# Editing a nanobody against stage VI sporulation protein F

The target was stage VI sporulation protein F from Negativicoccus succinicivorans, possibly a single domain of it.

Target sequence: MEKMEMLRQLTDQIDMEQVQDLYRRFKAGEINQSDYEAKVRSLVETVGAKVTGAPLTEEQTQEMTQMVITSGQQLGATLGNNEILNKLKNTLP

Starting nanobody, numbered sequentially: QVQLQESGGGLVQAGGSLRLSCAASGSTSSNLMLTWYRQAPGKQREWVATMVMGVYMEYASSVEGRFTLSRDNAKNTVYLQMNSLKPEDTAVYYCNLRRKGRDYWGQGTQVTVSS

Backbone model:
Amino acid sequence: MEKMEMLRQLTDQIDMEQVQDLYRRFKAGEINQSDYEAKVRSLVETVGAKVTGAPLTEEQTQEMTQMVITSGQQLGATLGNNEILNKLKNTLP
Amino acid sequence: QVQLQESGGGLVQAGGSLRLSCAASGSTSSNLMLTWYRQAPGKQREWVATMVMGVYMEYASSVEGRFTLSRDNAKNTVYLQMNSLKPEDTAVYYCNLRRKGRDYWGQGTQVTVSS
């Protein structure tokens, strides 16, 4: 399976809402970095096996996990900024 | 249901620049896989560039080094910065969003590069 096709199928199935929630929990101190990364890796492994019909290689798993982590952090940073603005709005007047 | 709107096309002299936008509405999720295609009159639609998860980009060899993908998550918009434009870049540019196994297409934006 070509890399771009695998990425397309991964993005079809990966639950980015769950990834964003994991990032939020990590930033809130509810889980540590190791637990956060392991949970994202587990999601990638599960989806990868489903879409390819076989376990991902270690190289594929590491690369795709890093893409998902980076994407979730970028999305989480956007949501975090909105939460800060909402809190400021609620504490003013 | 996702709706896509391309914008930013126009007429530009060779060597010039344009920035295309693909704005998504009707869904709150991120643009997980967004692809730009282009089609010149009488030609097949040609792949230009793909952004995966906002962080992984691939470009067609004909545009690599001249075109750059970026995104603004707050606006749910992906940009295609087109520099050093050539007459052969003249085409209607379409964005495609792939989400949960479905493809969504915009209506296209015309880019015309004069010599």
């Amino acid at each position: 399976m070509e890399k771009m096709e695998m990425l397309r199928q991964l993005t079809d199935q990966i639950d980015m809402e769950q990834v964003q929630d994991l990032y939020r929990r990590f930033k809130a101190g509810e889980i540590n970095q190791s637990d956060y990364e392991a949970k994202v890796r587990s999601l990638v492994e599960t989806v990868g096996a489903k879409v390819t019909g076989a376990p991902l290689t270690e190289e594929q798993t590491q690369e795709m996990t890093q893409m998902v982590i980076t994407s979730g952090q970028q999305l989480g940073a956007t949501l975090g900024n909105n939460e800060i603005l909402n809190k400021l709005k609620n504490t003013l007047p | 249901q996702v709706q896509l709107q391309e914008s930013g096309g126009g007429l530009v002299q060779a060597g010039g620049s344009l920035r295309l936008s693909c704005a998504a509405s009707g869904s709150t999720s991120s643009n997980l896989m967004l692809t730009w295609y282009r089609q010149a009159p009488g030609k097949q639609r040609e792949w230009v560039a793909t952004m995966v998860m906002g962080v992984y980009m691939e470009y067609a060899s004909s545009v690599e080094g001249r075109f750059t993908l970026s995104r603004d998550n707050a606006k749910n918009t992906v940009y295609l910065q087109m520099n050093s434009l050539k007459p052969e870049d003249t085409a209607v540019y379409y964005c495609n969003l792939r989400r949960k196994g479905r493809d969504y297409w915009g209506q296209g934006t015309q880019v015309t590069v004069s010599s």

All structures and binding effects here were computed by a model, not measured.

## V52W/M53I

The calculation strongly disfavored this variant, and the starting nanobody remained the working design. In the binder's CDR2, V52 had rested against target M4 and L7, while M53 touched target T11, M16, V68 and S71. No reliable pose emerged. Tryptophan's bulk or isoleucine's branching near the backbone may have fitted poorly.

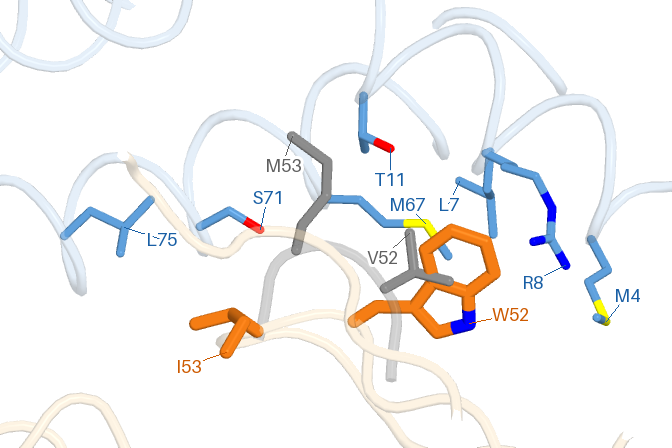
V52W/M53I near target M4, L7, T11 and S71, with old side chains gray, new ones orange and target residues blue. In every panel, a dashed line is a polar contact in that particular model; a bond that most other predictions lack is treated as absent in the text.

## L32F/V55Y

These edits were predicted to be tolerated, without gain, and were not kept. Binder position 32, in CDR1, only grazed target T11 with either side chain. In CDR2, Y55 exchanged valine's contacts with target M67 and T70 for S71, Q74 and L75. The pose shifted, and gains and losses apparently balanced.

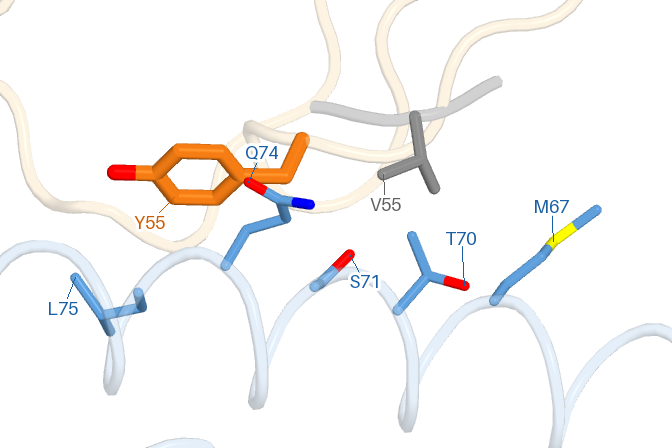
V55Y with target M67, T70, S71, Q74 and L75.

## N31P/M53L

This pair was favored by the calculation and entered the working design. Binder L53 retained target T11 and M16, met M67, and preserved the backbone hydrogen bond to S71. Leucine is hydrophobic like methionine but less flexible, which may suit this site. Position 31 made no lasting target contact, although proline could have stiffened CDR1, so neither edit earned sole credit.

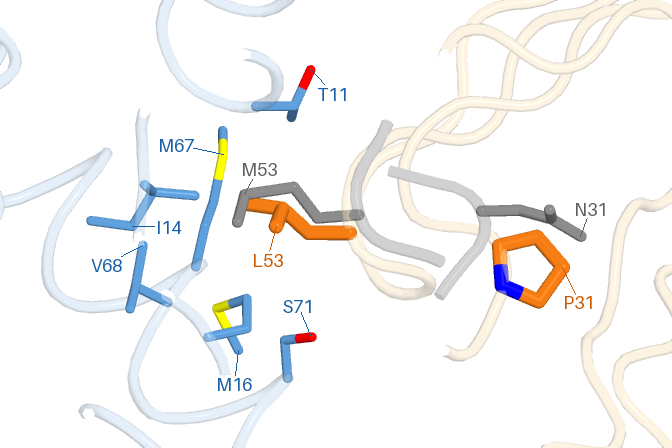
N31P/M53L with target T11, M16, M67 and S71.

## Y56F/G101D

The predicted damage was large. Binder Y56, in CDR2, had hydrogen-bonded to target K3 and lain against K3, L7 and M67. F56, lacking the hydroxyl, lost that bond and met target M67, T70 and N81 in a shifted pose. In CDR3, D101 kept its backbone bond to target D12 but brought two negative charges together, probably an additional cost.

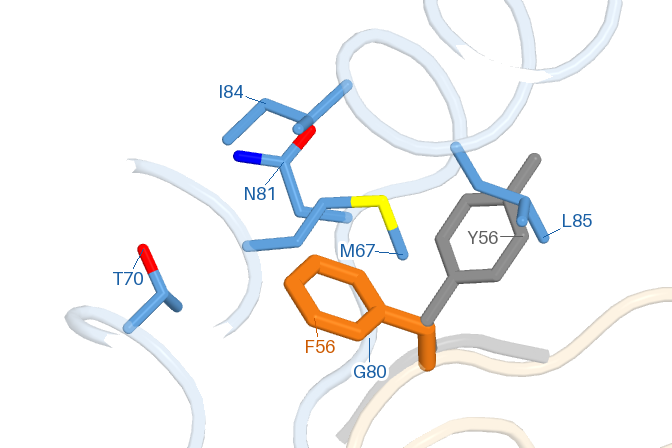
Y56F near target M67, T70 and N81, with the old binder laid onto the new pose.

## S30Q/Y56W

The calculation weighed heavily against this variant. Binder Q30, in CDR1, made firmer contact with target L75. W56, however, lost target K3 and L7, lying against E63 and M67 instead. Both replacements of Y56 had lost the K3 hydrogen bond, suggesting that an aromatic ring alone was insufficient.

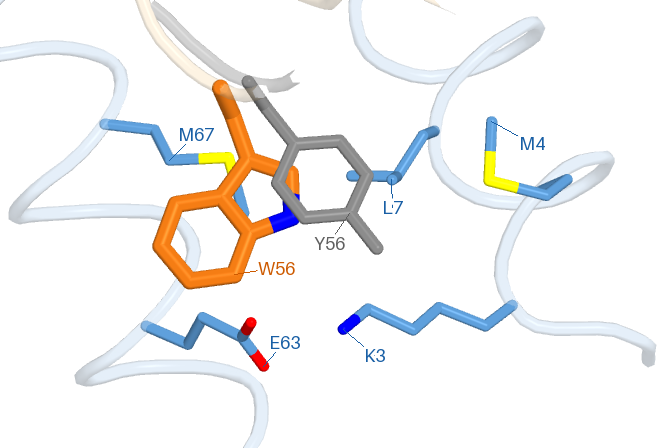
Y56W with target K3, L7, E63 and M67.

## L53V/R99N

These edits were predicted to be severely damaging, and no dependable pose was found. Binder R99, in CDR3, had made no persistent target contact, so suspicion fell on position 53. Valine may have been too short to bridge target T11, M16 and M67.

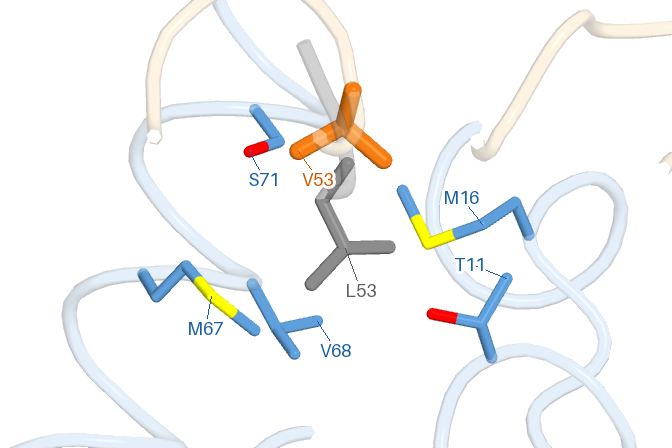
L53V with target T11, M16, M67 and S71.

## T28S/V52I

This variant was predicted to be advantageous and became the working design. Binder I52, one carbon larger than valine, left target M4 and lay along L7, R8 and T11. As the pose shifted, binder S29 gained a hydrogen bond to target E17, and the L53 backbone gained one to T11. Position 28, in CDR1, had no stable target contact, making I52 the likelier, though unproven, contributor.

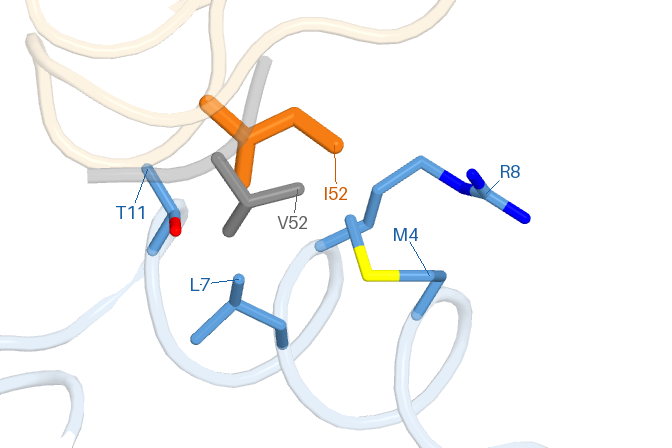
V52I with target M4, L7, R8 and T11.

## L53I/R99Y

The calculation disfavored this pair by a wide margin and yielded no convincing pose. Binder L53 had nestled among target L7, T11, M16, V68 and S71, whereas R99 only brushed D12. Isoleucine matches leucine in size, so if position 53 was responsible, shape mattered as well as hydrophobicity.

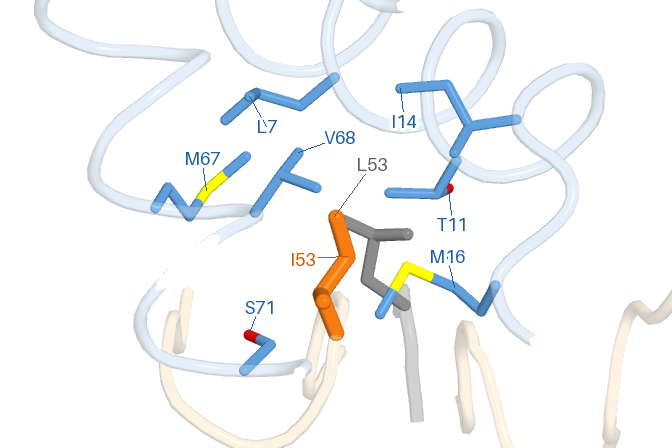
L53I with target L7, T11, M16, V68 and S71.

## M33D/I52V

A large loss was predicted. In CDR1, binder M33 had covered target R8 and T11, but D33 offered only a hydrogen bond to T11. V52 regained target M4, the pose shifted, and binder L53 lost both backbone bonds. Since valine had served at 52 before, the short, charged aspartate was the more plausible culprit.

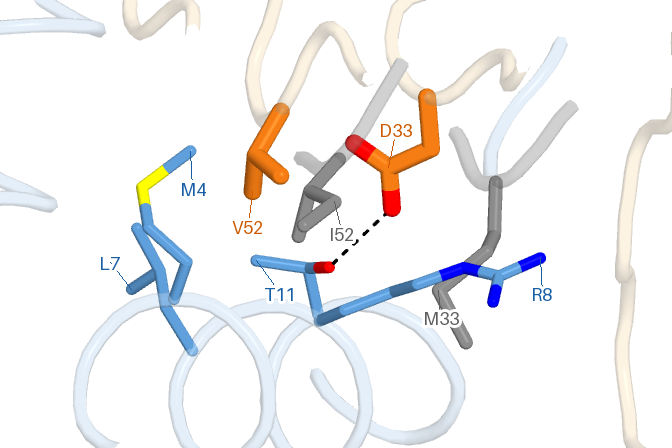
M33D/I52V with target M4, L7, R8 and T11.

## L53Y/G101L

This combination was strongly disfavored, with no trustworthy pose. Tyrosine may have overfilled the site that binder L53 occupied between target T11, M16 and V68. Leucine at 101 could also have strained the CDR3 backbone where glycine had bonded to target D12.

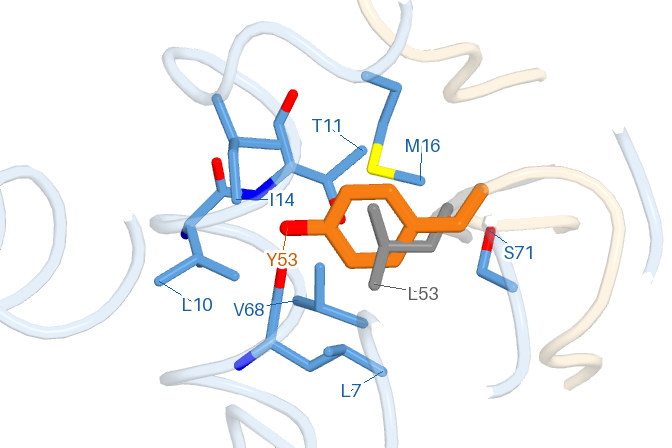
L53Y near target T11, M16 and V68, with the variant laid onto the earlier design's pose.

## L53N/E58D

The model predicted heavy damage and could not place the binder reliably. N53 put a polar amide where leucine had met largely nonpolar target groups. In CDR2, binder E58 had touched target M4 and formed a salt bridge with R8, which the shorter aspartate might not reach.

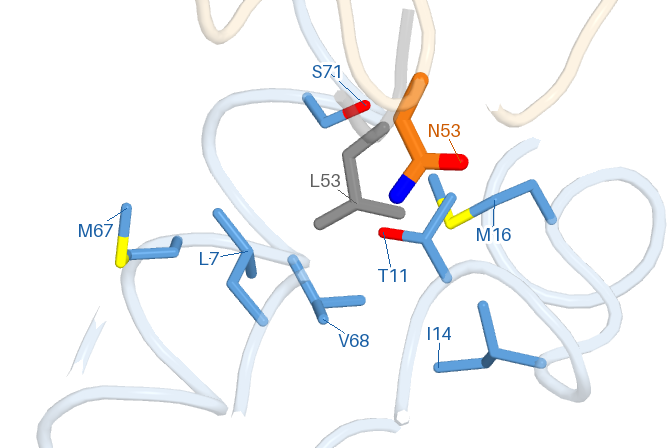
L53N near target L7, M16 and V68, with the variant laid onto the earlier design's pose.

## E58A/G101P

These edits were sharply disfavored and left the pose uncertain. Alanine at binder position 58 removed the charge that had paired with target R8. Proline, which restricts the backbone and has no amide hydrogen, may have disrupted the bond from binder position 101 to target D12.

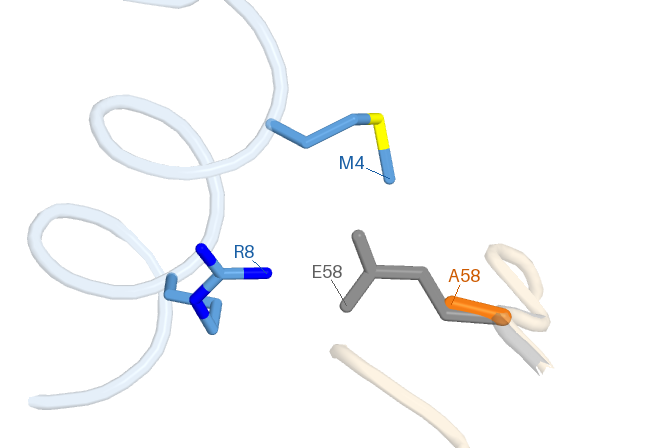
E58A near target M4 and R8, with the variant laid onto the earlier design's pose.

## S29V/M33D

The pair was predicted to be highly damaging. Binder V29, in CDR1, could not make serine's side-chain hydrogen bond to target E17. D33 bonded to target T11 but again lost R8, and the salt bridge from binder E58 to R8 disappeared too. Aspartate at 33 had now fared badly with two different partner edits.

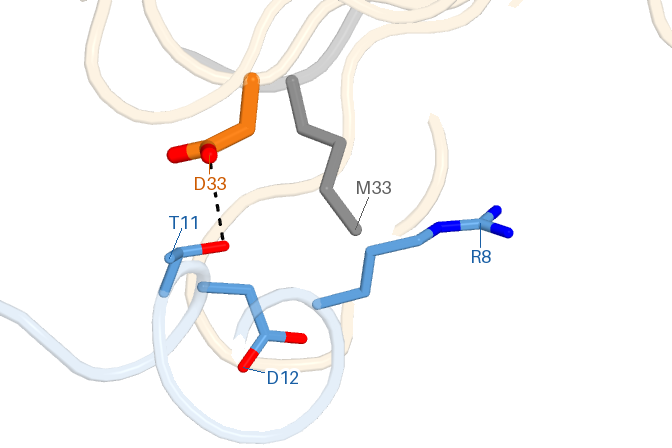
M33D with target R8, T11 and D12.

## L32A/I52L

The calculation rated this variant far below the working design. Binder A32 touched target T11 instead of reaching M16. L52 met the same target residues as isoleucine, yet binder L53 lost its backbone bond to T11. These modest changes did not fully explain so large a decline.

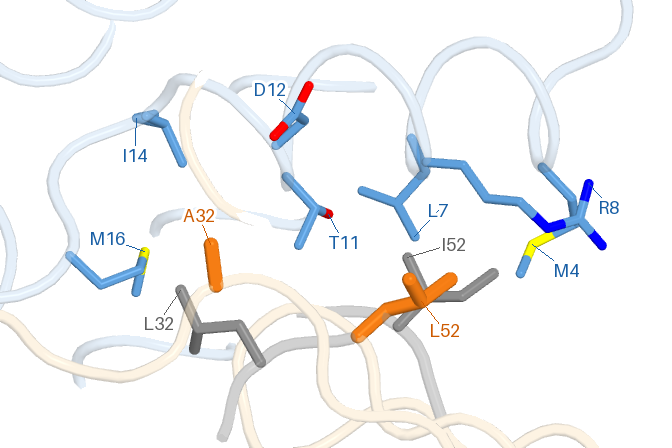
L32A/I52L with target L7, R8, T11 and M16.

## M33F/I52V

The calculation favored this variant, which replaced the working design. Binder F33 spread across target M4, L7 and R8, while V52 returned to M4 and L7. Binder V55 recovered target M67 and T70, although the S29 bond to target E17 and the L53 bond to T11 were lost.

The strongly disfavored M33D/I52V differed only at position 33, so phenylalanine clearly outperformed aspartate. Its ring probably suited the nonpolar surface formed by target M4, L7 and the hydrocarbon stem of R8.

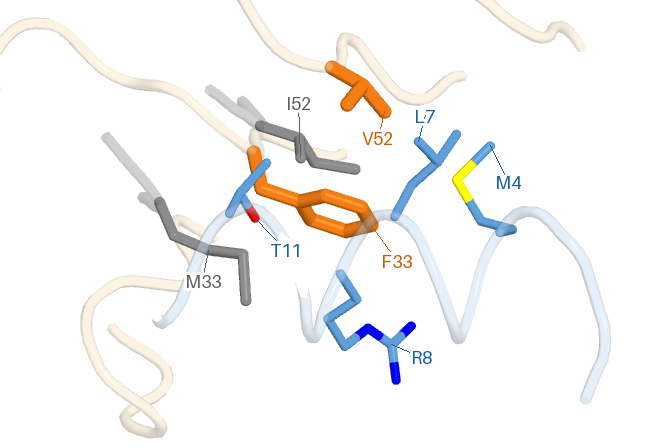
M33F/I52V with target M4, L7, R8 and T11.

## F33E/V52F

Predicted binding suffered greatly. Binder E33 gave up the ring's contacts, touched target T11 and placed its negative charge near D12. F52 did reach target M4, L7 and R8, but an aromatic ring at this position evidently did not rescue the pair.

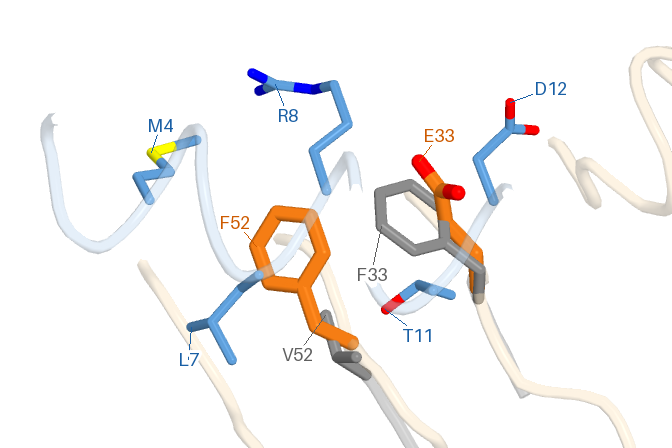
F33E/V52F near target M4, L7, R8 and D12, with the old binder laid onto the new pose.

## F33S/R98Q

This variant was heavily disfavored. Binder S33 contacted only target T11, abandoning the nonpolar patch. In CDR3, R98 had lain against target R8 and formed a salt bridge with D12, whereas neutral Q98 merely skimmed both. Either loss could have contributed.

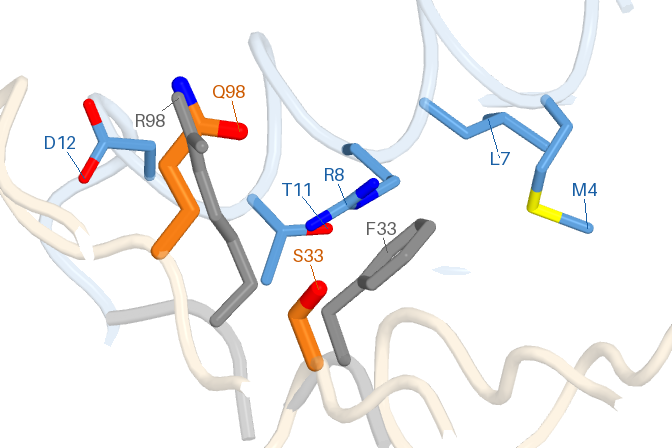
F33S/R98Q with target M4, L7, R8, T11 and D12.

## L32A/V55D

The edits were predicted to be very damaging, and no credible pose remained. Alanine shortened binder L32, which had contacted target T11 and M16. D55 introduced a charge where valine had rested on target M67, T70 and S71, a neutral surface probably unable to repay the cost of stripping water from aspartate.

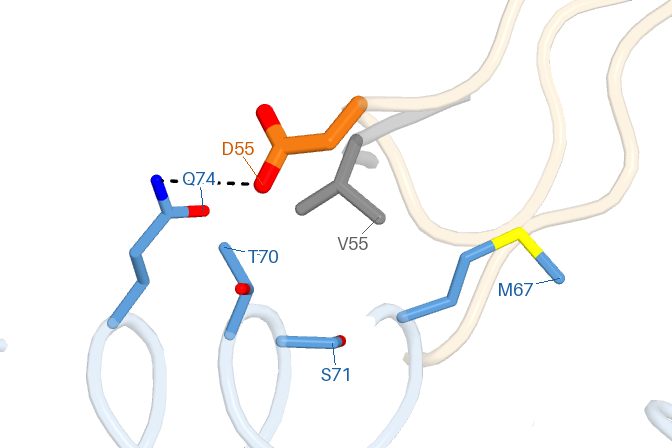
V55D with target M67, T70, S71 and Q74.

## What the predictions favored

The best design carried T28S/N31P/M33F/M53L, with position 52 back at valine. The calculation favored it far above the start and modelled its interface with confidence.

Final sequence: QVQLQESGGGLVQAGGSLRLSCAASGSSSSPLFLTWYRQAPGKQREWVATMVLGVYMEYASSVEGRFTLSRDNAKNTVYLQMNSLKPEDTAVYYCNLRRKGRDYWGQGTQVTVSS

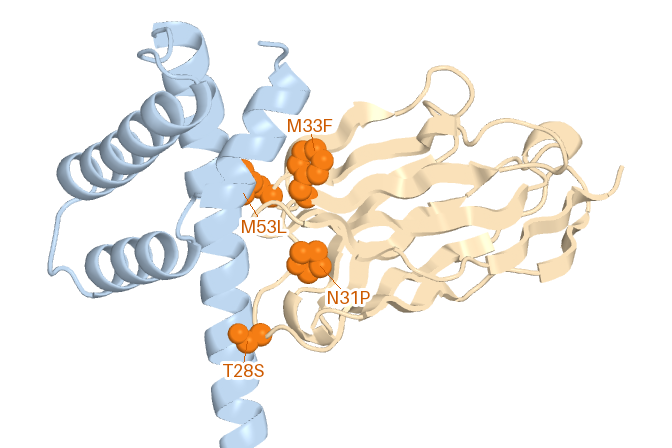
The whole final complex, with the target pale blue, the binder pale orange and side chains that differ from the start as orange spheres.

Edits always came in pairs, so most preferences at single positions remained inferences. The predictions favored hydrophobic side chains of the right shape against the target's helices. Binder F33 and V52 covered target M4 and L7, with isoleucine also workable at 52. L53 met target T11, M67 and V68 and held a backbone bond to S71. L32 reached target M16, and V55 covered target M67 and T70, although tyrosine was tolerated at 55.

Polar contacts complemented this core. Binder Y56 bonded to target K3, while the positive charge of R98 and the backbones of K100 and G101 engaged target D12. Binder E58 rested on target M4.

The predictions argued against acidic or small polar residues at binder position 33, alanine at 32, aspartate at 55, and leucine or aromatic rings at 52. They also discouraged β-branched, aromatic or polar residues at 53, and any tested replacement of Y56, E58, R98 or G101, particularly one placing negative charge beside target D12.